# Designing a minibinder for an Iodobacter DSBA-like thioredoxin domain

The target is a DSBA-like thioredoxin domain from Iodobacter.

Target sequence: MLHLLFDPLCGWCYGAAPALSALKANSRLQWQLHPTGLFSHPQAMNAEMASYFWSNDQRIAQMTGQEFSQAYKEQILADLDTPFDSSASTLAYYLISQAVPDQSVDVLHRVQQLRYAKGTQDTAAFIELTVEFGLDAEQFAQDFAAGWPKELRAITQKAQALMQENGLRGVPTLLLQKGEQLSVVPSALMYQDPQDLIDFVAKQHPLHS

Starting binder sequence: MDVFEYLDENGHFDPFTRYELHKLIEKFADEYGVSDEDAEELMDIVDSPDFDPDELREKLKKVLKER

Predicted complex (target, then binder):
């Protein structure tokens, strides 16, 4: 079983999406995604921080080919009045993925694309995304407006406890579970040729021996 | 707060804590007369997808010892 610890506003998490998608398509292992809530609180932005984030995002783009659009730069990073807060994106991920658990990796990537490719974090965009997964727009809008349910809070608290107990210091973190044992997949494998990640996981989980 | 205290107080690292580390490393470099080349190396450790705070701590100690 594969475990992904993530936050929707983590640029490195978005940078990992091609390798993680390729691994999902080329492995029979089940996935469990763990929203950590690490950024799920309002933090003030300023121009210096926005410049730093953009510079780091350009390095991620160079390593992975992932799009960090002009729309994202102009509509998200340049908006210094809106706090950096993953609460809304985490809730949208949770509500959609709970209804389509086998598509959780795809749901995450699509939520990330709204921010980084489309340059939006609007509720309307999350509603459109819910409909693309075949879910009811009005039910999502009601559930989203209600805020984080206690179950989502418990999930993020457990994810952070898992990180603390295992000395895991950031996101994304990919863990490989074999029975009761967890091992950390080297993070660099998420940012190079996806075949390297696939081969690494295959060596740890040989097919049909 | 200096860079060593900051590393001790933070158990995980995100864009905000990495940004704060950049500011603290700039302050450290100014305070101890660290070369631009050494400061850039310290920043590269912070910006790595595999960022290890213990690696940064050890590199900071080496730079101080050489001063």
């Amino acid at each position: 079983m594969l475990h992904l610890l993530f936050d929707p506003l983590c640029g490195w998490c978005y940078g990992a999406a091609p390798a993680l998608s390729a691994l999902k398509a080329n492995s029979r292992l089940q996935w469990q995604l763990h929203p950590t809530g690490l950024f799920s609180h309002p933090q003030a932005m300023n121009a210096e921080m926005a410049s730093y984030f953009w510079s780091n995002d350009q390095r991620i783009a160079q390593m992975t080919g992932q799009e960090f659009s002009q729309a994202y730069k102009e509509q998200i990073l340049a908006d210094l009045d809106t706090p950096f807060d993953s609460s809304a994106s985490t809730l949208a991920y949770y509500l959609i993925s709970q209804a389509v658990p086998d598509q959780s990796v795809d749901v995450l990537h699509r939520v990330q694309q709204l921010r980084y490719a489309k340059g939006t974090q609007d509720t309307a965009a999350f509603i459109e995304l819910t409909v693309e997964f075949g879910l009811d727009a009005e039910q999502f809008a009601q559930d989203f407006a209600a805020g984080w349910p206690k179950e989502l809070r418990a999930i993020t608290q457990k994810a952070q406890a898992l990180m603390q107990e295992n000395g895991l210091r950031g996101v994304p973190t990919l863990l490989l579970q074999k029975g009761e044992q967890l091992s950390v997949v080297p993070s660099a494998l998420m940012y190079q040729d996806p075949q390297d990640l696939i081969d690494f996981v295959a060596k740890q989980h040989p097919l049909h021996s | 707060m200096d860079v060593f205290e900051y590393l001790d107080e933070n158990g995980h690292f995100d864009p905000f804590t990495r940004y704060e580390l950049h500011k603290l490393i700039e302050k450290f470099a100014d305070e101890y007369g660290v070369s631009d080349e050494d400061a850039e190396e310290l920043m590269d450790i912070v910006d790595s997808p595999d960022f290890d705070p213990d690696e940064l701590r050890e590199k900071l100690k080496k730079v101080l010892k050489e001063r």

All structures and binding effects here are computed, not measured.

## Trial 1: Pro15Tyr and Tyr19Glu

In the binder's second helix, Pro15 rests against target Phe39 and Phe53, while Tyr19 lies on target Glu48, Met49 and Tyr52 and hydrogen-bonds to that glutamate. How do Pro15Tyr and Tyr19Glu fare?

Predicted affinity falls sharply, and no reliable binding arrangement emerges. Tyrosine may crowd the proline's site, and Glu19 would bring negative charge beside target Glu48. The starting design remains the current lead.

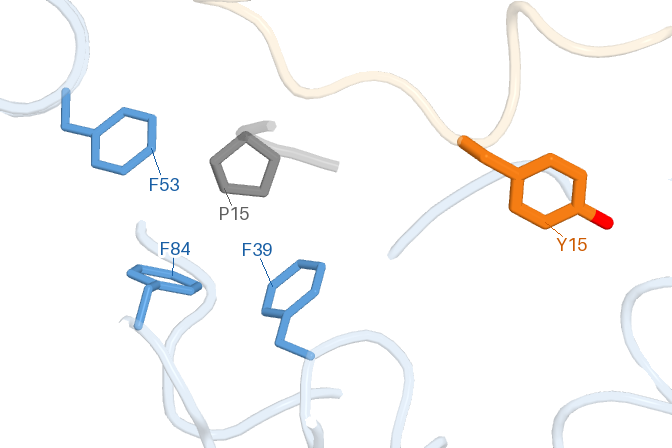
Pro15Tyr overlaid on the earlier pose near target Phe39, Phe53 and Phe84, with the old side chain gray, the new one orange and target residues blue. Dashes in these pictures mark polar contacts in a single prediction; only those that persist from model to model count as bonds in the text.

## Trial 2: His12Phe and Phe16Val

The binder's loop residue His12 touches target Leu38 and Arg169, and its helical Phe16 meets target Gln43, Met45, Met49, Phe53 and Phe84. What follows from His12Phe with Phe16Val?

The predicted effect is positive, making this the current lead. Phe12 additionally reaches target Met163 and Gln164, plausibly suiting this partly nonpolar patch. Val16 retains only target Gln43, Met49 and Phe84, while binder Pro15 gains target Phe84. Either mutation could be responsible.

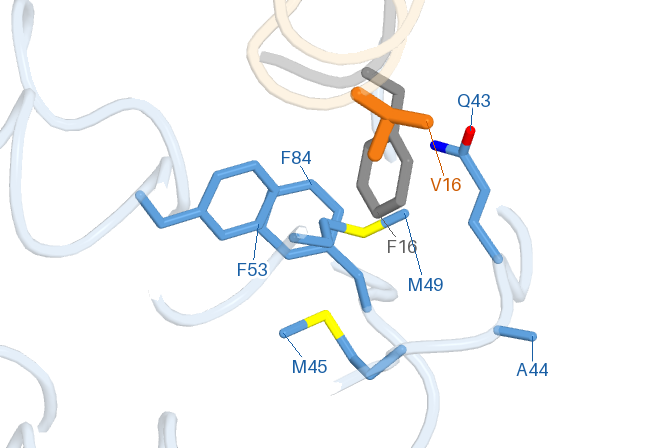
Phe16Val among target Gln43, Met45, Met49, Phe53 and Phe84.

## Trial 3: Pro15Ala and Asp44Ile

Binder Pro15 now contacts target Phe39, Phe53 and Phe84, whereas Asp44, in the third helix, only grazes target Arg59. What do Pro15Ala and Asp44Ile do?

The variant is a poorer predicted binder and is dropped. Ala15 keeps only target Phe53, and Ile44 makes no lasting contact. Proline's ring probably fills the aromatic cluster better than a methyl group does.

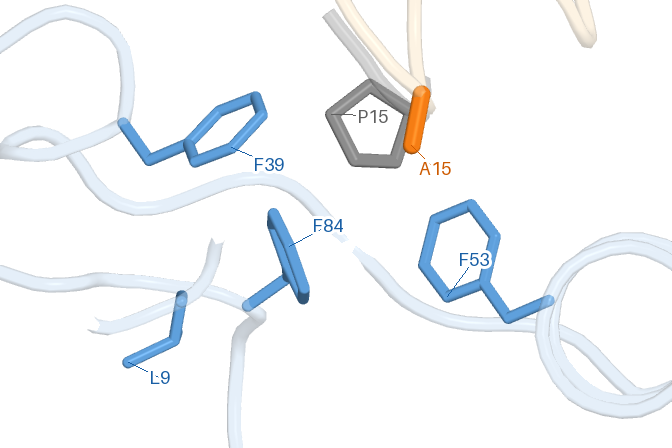
Pro15Ala beside target Phe39, Phe53 and Phe84.

## Trial 4: Phe12Gln, Val16Tyr, Arg18Asp and His22Ile

Binder Phe12 and Val16 occupy their new sites, and Arg18 and His22 lean on target Tyr52 from the second helix. How does the design respond to Phe12Gln, Val16Tyr, Arg18Asp and His22Ile?

The predicted effect is strongly negative, leaving no dependable model of the complex, and the current lead stands. Losing the ring at 12 may matter, but the causes cannot be separated.

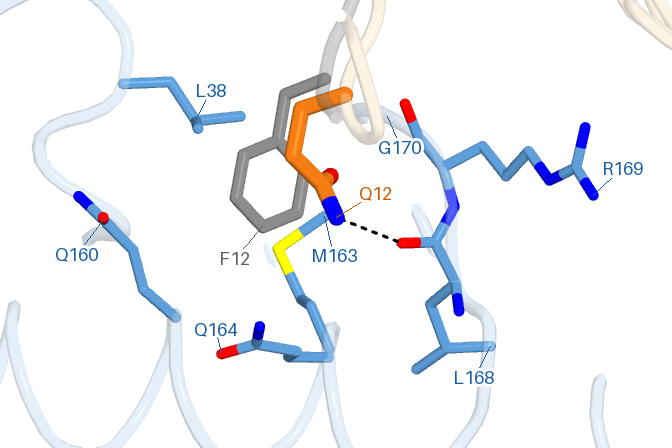
Phe12Gln near target Leu38, Met163, Gln164 and Arg169.

## Trial 5: Phe13Trp and Pro49Trp

Binder Phe13 forms a backbone-to-backbone hydrogen bond with target Arg169, and Pro49, in another loop, sits against target Trp12 and Tyr191. Where do Phe13Trp and Pro49Trp take the design?

Predicted affinity falls, so neither is kept. Trp13 preserves the hydrogen bond, and Trp49 adds target Met63, Ser187 and Ala188. The contacts do not explain the loss, though removing proline may loosen the loop.

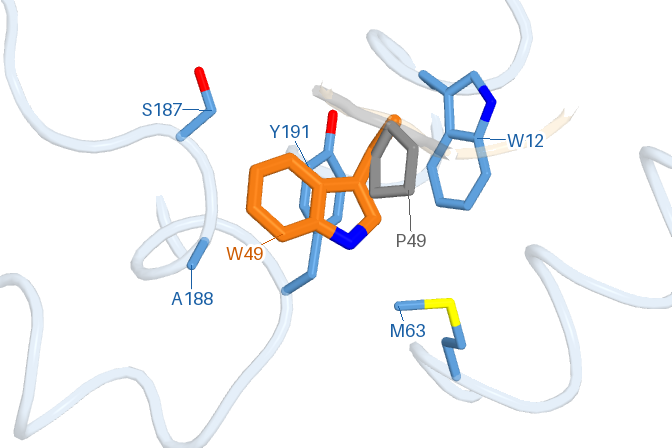
Pro49Trp with target Trp12, Met63, Ser187, Ala188 and Tyr191.

## Trial 6: Asn10Ala and Asp14Ile

In the loop before the binder's second helix, Asn10 brushes target Arg169 and Asp14 touches target Phe39. What comes of Asn10Ala and Asp14Ile?

Predicted affinity is essentially unchanged, as is the current lead. Ala10 still brushes target Arg169. Ile14 adds target Leu38 and binder Phe13 settles against target Arg169, but binder Val16 loses target Met49, so the changes may cancel.

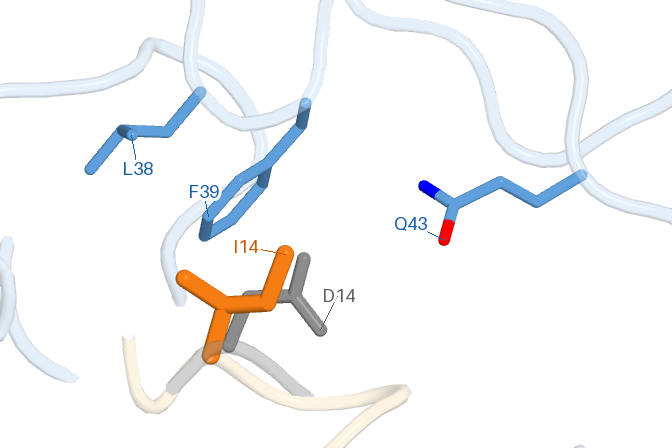
Asp14Ile next to target Leu38, Phe39 and Gln43.

## Trial 7: Arg18Asn, Tyr19Phe, His22Asn and Ala39Glu

Binder Arg18, Tyr19 and His22 all touch target Tyr52, with Tyr19 also hydrogen-bonded to target Glu48. Binder Ala39, in the third helix, has no stable contact. What happens with Arg18Asn, Tyr19Phe, His22Asn and Ala39Glu?

This is a much better predicted binder and becomes the current lead. Phe19 gives up the hydrogen bond but still lies on target Glu48, Met49 and Tyr52. That tyrosine keeps its contact with binder position 18, gains a hydrogen bond from Asn22 and now packs against binder Asp47. Glu39 stays off the interface. A closer fit around the tyrosine is a likely reason, although no mutation is tested alone.

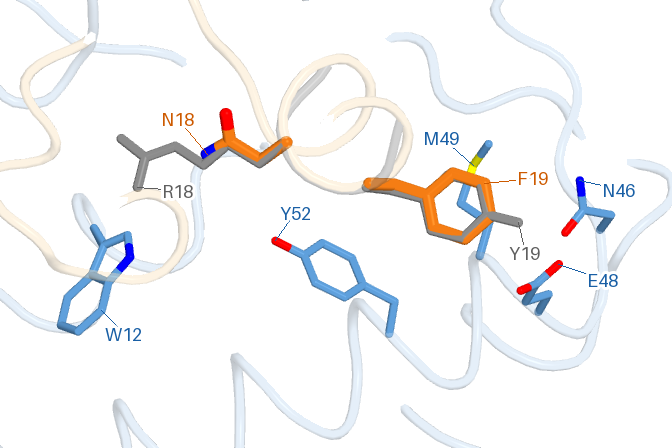
Tyr19Phe and Arg18Asn near target Glu48, Met49 and Tyr52.

## Trial 8: Val16Asp and Pro53Tyr

Binder Val16 touches target Gln43, Met49 and Phe84, and Pro53, in the fourth helix, meets target Arg169. How do Val16Asp and Pro53Tyr compare?

The pair is expected to reduce affinity greatly and is discarded. No convincing complex is found, perhaps because aspartate is costly to bury against methionine and phenylalanine, or because tyrosine is too bulky at 53.

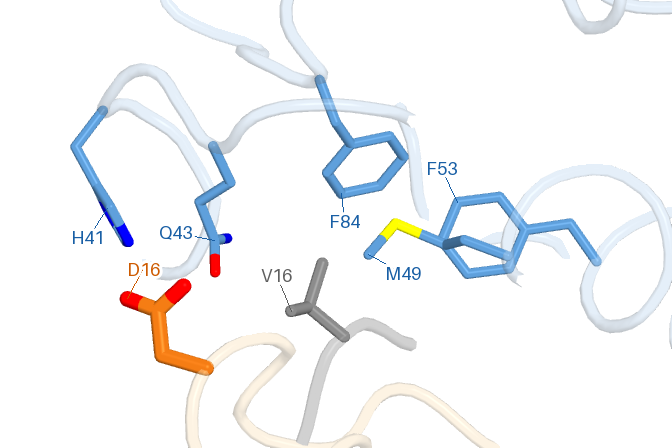
Val16Asp overlaid on the earlier pose near target Gln43, Met49 and Phe84.

## Trial 9: Asp14Met and Phe19Ala

Binder Asp14 borders target Phe39, while Phe19 spans target Glu48, Met49 and Tyr52. What is the effect of Asp14Met with Phe19Ala?

Predicted affinity falls steeply, the binder's placement becomes uncertain, and the current lead stays. Since position 14 accepted isoleucine earlier, the missing ring at 19 is the likelier cause.

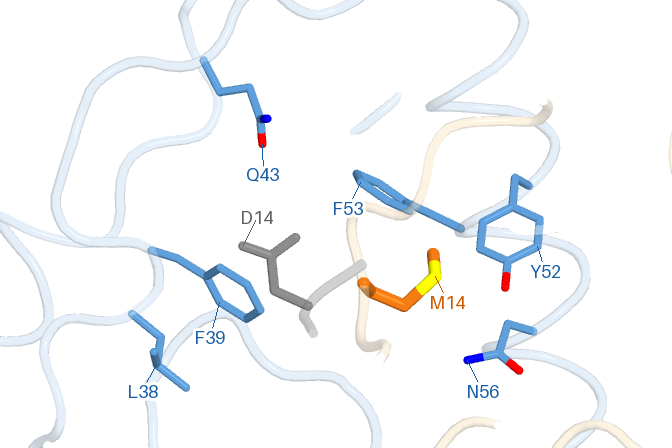
Asp14Met with target Leu38, Phe39 and Gln43.

## Trial 10: Pro15Asp and Phe19Gln

Binder Pro15 sits among target Phe39, Phe53 and Phe84, a helical turn before Phe19 on target Met49 and Tyr52. How does the interface take Pro15Asp and Phe19Gln?

The result is a far poorer predicted binder with no trustworthy pose, and it is set aside. Both polar replacements would probably shed water without finding compensating partners.

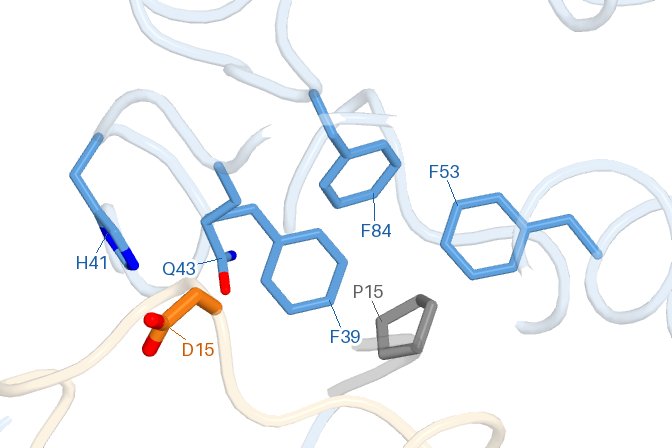
Pro15Asp overlaid on the earlier pose near target Phe39, Phe53 and Phe84.

## Trial 11: Asn18Val and Pro49Ile

Binder Asn18 touches target Tyr52, and Pro49 here contacts target Trp12, Met63 and Tyr191. What do the branched side chains of Asn18Val and Pro49Ile bring?

The predicted effect is heavily negative, so neither carries forward. Without a reliable pose the reason is unclear, but branching may fit poorly, or the loop may need proline's rigidity.

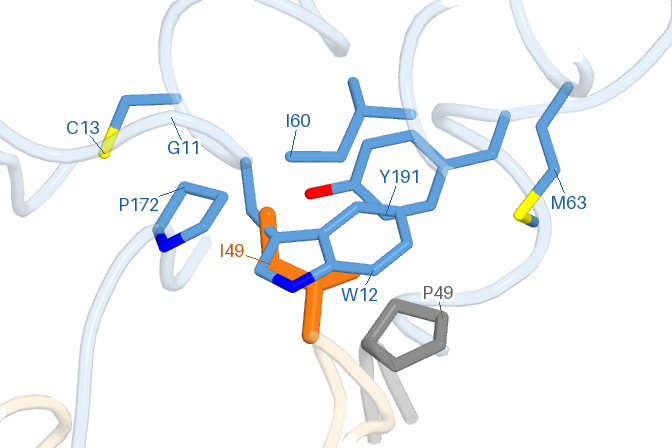
Pro49Ile overlaid on the earlier pose near target Trp12, Met63 and Tyr191.

## Trial 12: Asp47Tyr and Pro49Tyr

Binder Asp47 hydrogen-bonds to target Tyr52 from the third helix, just before Pro49 beside target Trp12. What results from Asp47Tyr and Pro49Tyr?

Predicted affinity falls a long way, and the variant is dropped. No credible arrangement appears, possibly because the rings crowd the interface while displacing both a hydrogen-bond partner and the proline.

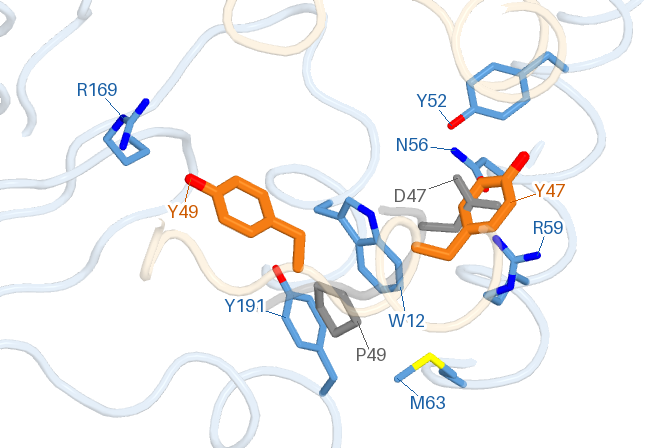
Asp47Tyr and Pro49Tyr overlaid on the earlier pose near target Trp12, Tyr52, Arg59 and Tyr191.

## Trial 13: Asp14Gly and Asp36Pro

Binder Asp14 lies against target Phe39, while Asp36, in the third helix, makes no consistent contact. How do Asp14Gly and Asp36Pro play out?

They are expected to enhance affinity, and both enter the current lead. Gly14 only skims target Phe39 and Pro36 remains off the interface, so contacts offer no explanation. Glycine might ease the loop's turn, or proline might steady the helix's start.

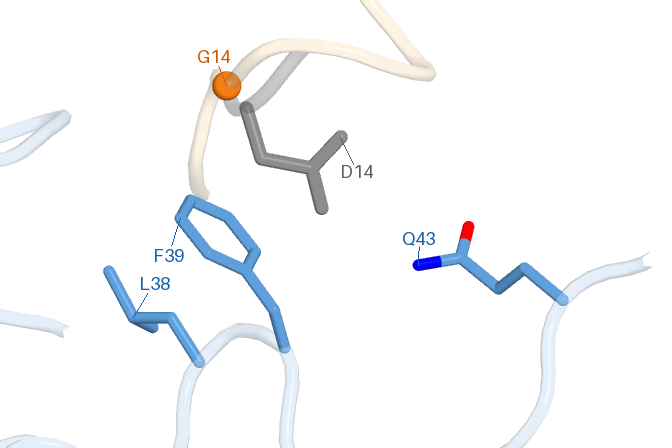
Asp14Gly beside target Leu38, Phe39 and Gln43.

## Trial 14: Phe13Lys, Phe19Arg, Lys23Arg and Pro49Asp

Binder Phe13 lies along target Arg169, Phe19 covers target Met49 and Tyr52, Lys23 forms a salt bridge with target Glu48, and Pro49 meets target Trp12 and Tyr191. What follows from Phe13Lys, Phe19Arg, Lys23Arg and Pro49Asp?

The predicted effect is severely negative, with no dependable pose, and the current lead holds. Charges replacing nonpolar side chains are likelier culprits than the conservative Lys23Arg.

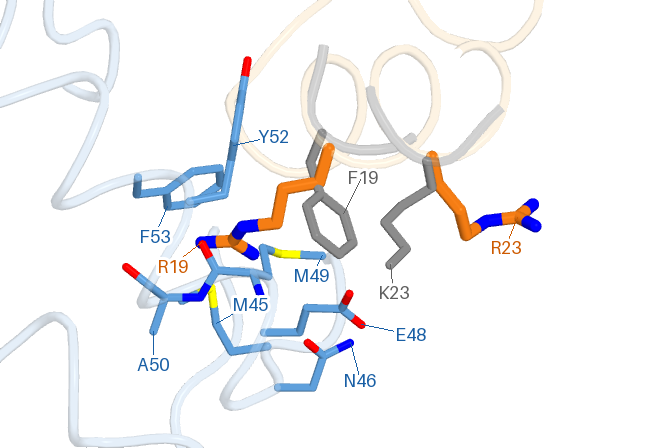
Phe19Arg and Lys23Arg overlaid on the earlier pose near target Glu48, Met49 and Tyr52.

## Trial 15: Phe12Ile, Asn22Trp, Lys23Asn and Val46Met

Binder Phe12 now touches target Leu38, Gln160, Met163, Gln164 and Arg169. Binder Asn22 hydrogen-bonds to target Tyr52, which the third helix's Val46 grazes, and Lys23 pairs with target Glu48. How do Phe12Ile, Asn22Trp, Lys23Asn and Val46Met fare?

This much poorer predicted binder is not kept. Ile12 loses both target glutamines, and the hydrogen bond at 22 and salt bridge at 23 disappear. These losses apparently outweigh new packing by Trp22 on target Glu48 and Met46 on target Tyr52.

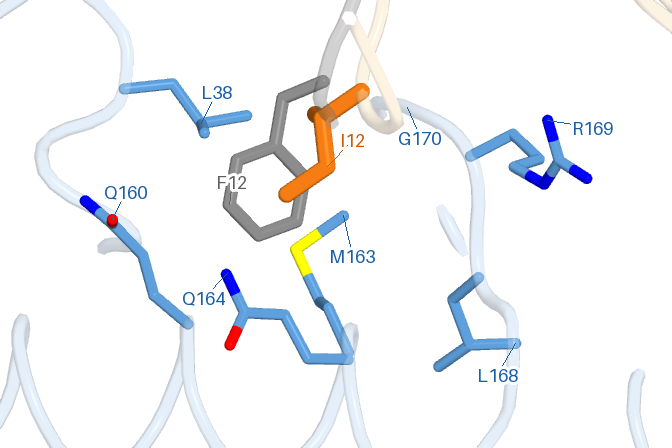
Phe12Ile among target Leu38, Gln160, Met163, Gln164 and Arg169.

## Trial 16: Phe12Tyr and Asn18Lys

Binder Phe12 reaches from target Leu38 to Gln160 and Gln164, and Asn18 rests on target Tyr52. What do Phe12Tyr and Asn18Lys change?

Predicted affinity falls, leaving the current lead in place. Tyr12 hydrogen-bonds to the backbone of target Gln160 but stops packing against either glutamine, while Lys18 still touches target Tyr52. The hydroxyl may displace the ring, though lysine could also contribute.

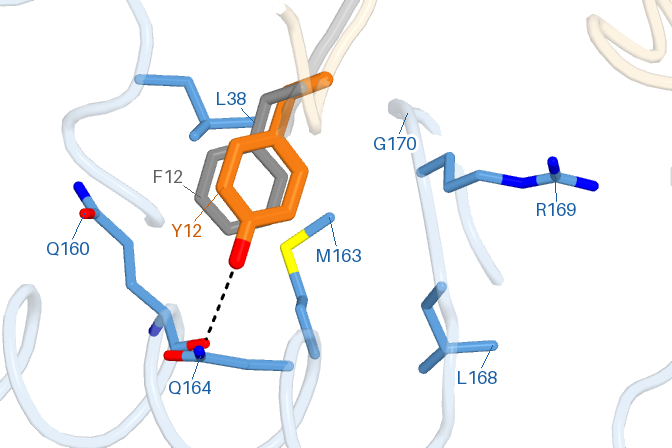
Phe12Tyr among target Leu38, Gln160, Met163, Gln164 and Arg169.

## What this target wants from a binder

The best design comes from trial 13 and is a far better predicted binder than the start. It carries His12Phe, Asp14Gly, Phe16Val, Arg18Asn, Tyr19Phe, His22Asn, Asp36Pro and Ala39Glu.

Final binder sequence: MDVFEYLDENGFFGPVTNFELNKLIEKFADEYGVSPEDEEELMDIVDSPDFDPDELREKLKKVLKER

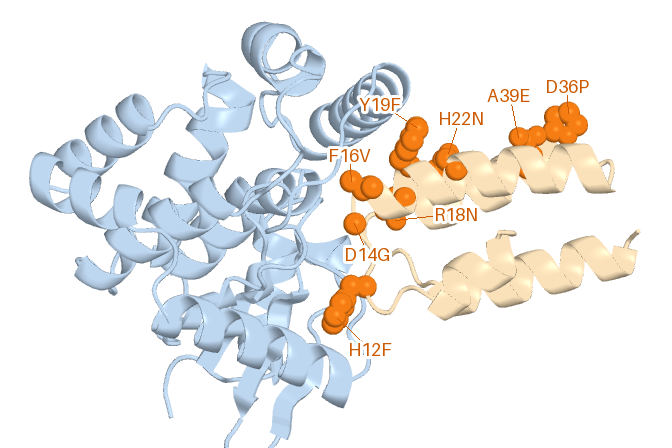
The final complex, with the target pale blue, the binder pale orange and side chains that differ from the start as orange spheres.

The predictions favor well-fitted nonpolar side chains on the binder: Phe12 against target Leu38 and Met163, Pro15 among target Phe39, Phe53 and Phe84, Val16 and Phe19 beside target Met49, and Pro49 against target Trp12 and Tyr191. Position 14 needs no side chain.

They also favor polar partners around this core. Binder Asn22 and Asp47 hydrogen-bond to target Tyr52, with Asn18 alongside, and Lys23 pairs with target Glu48. Target Arg169 hydrogen-bonds to the binder's backbone at 10, 11 and 13, packs against Phe13 and Pro53, and forms a salt bridge with Asp54.

The predictions argue against putting charges in the nonpolar sites, removing the ring at 19, replacing Pro15 or Pro49, and adding bulk merely to gain contact. Because every trial combines mutations, each single-position preference remains an inference.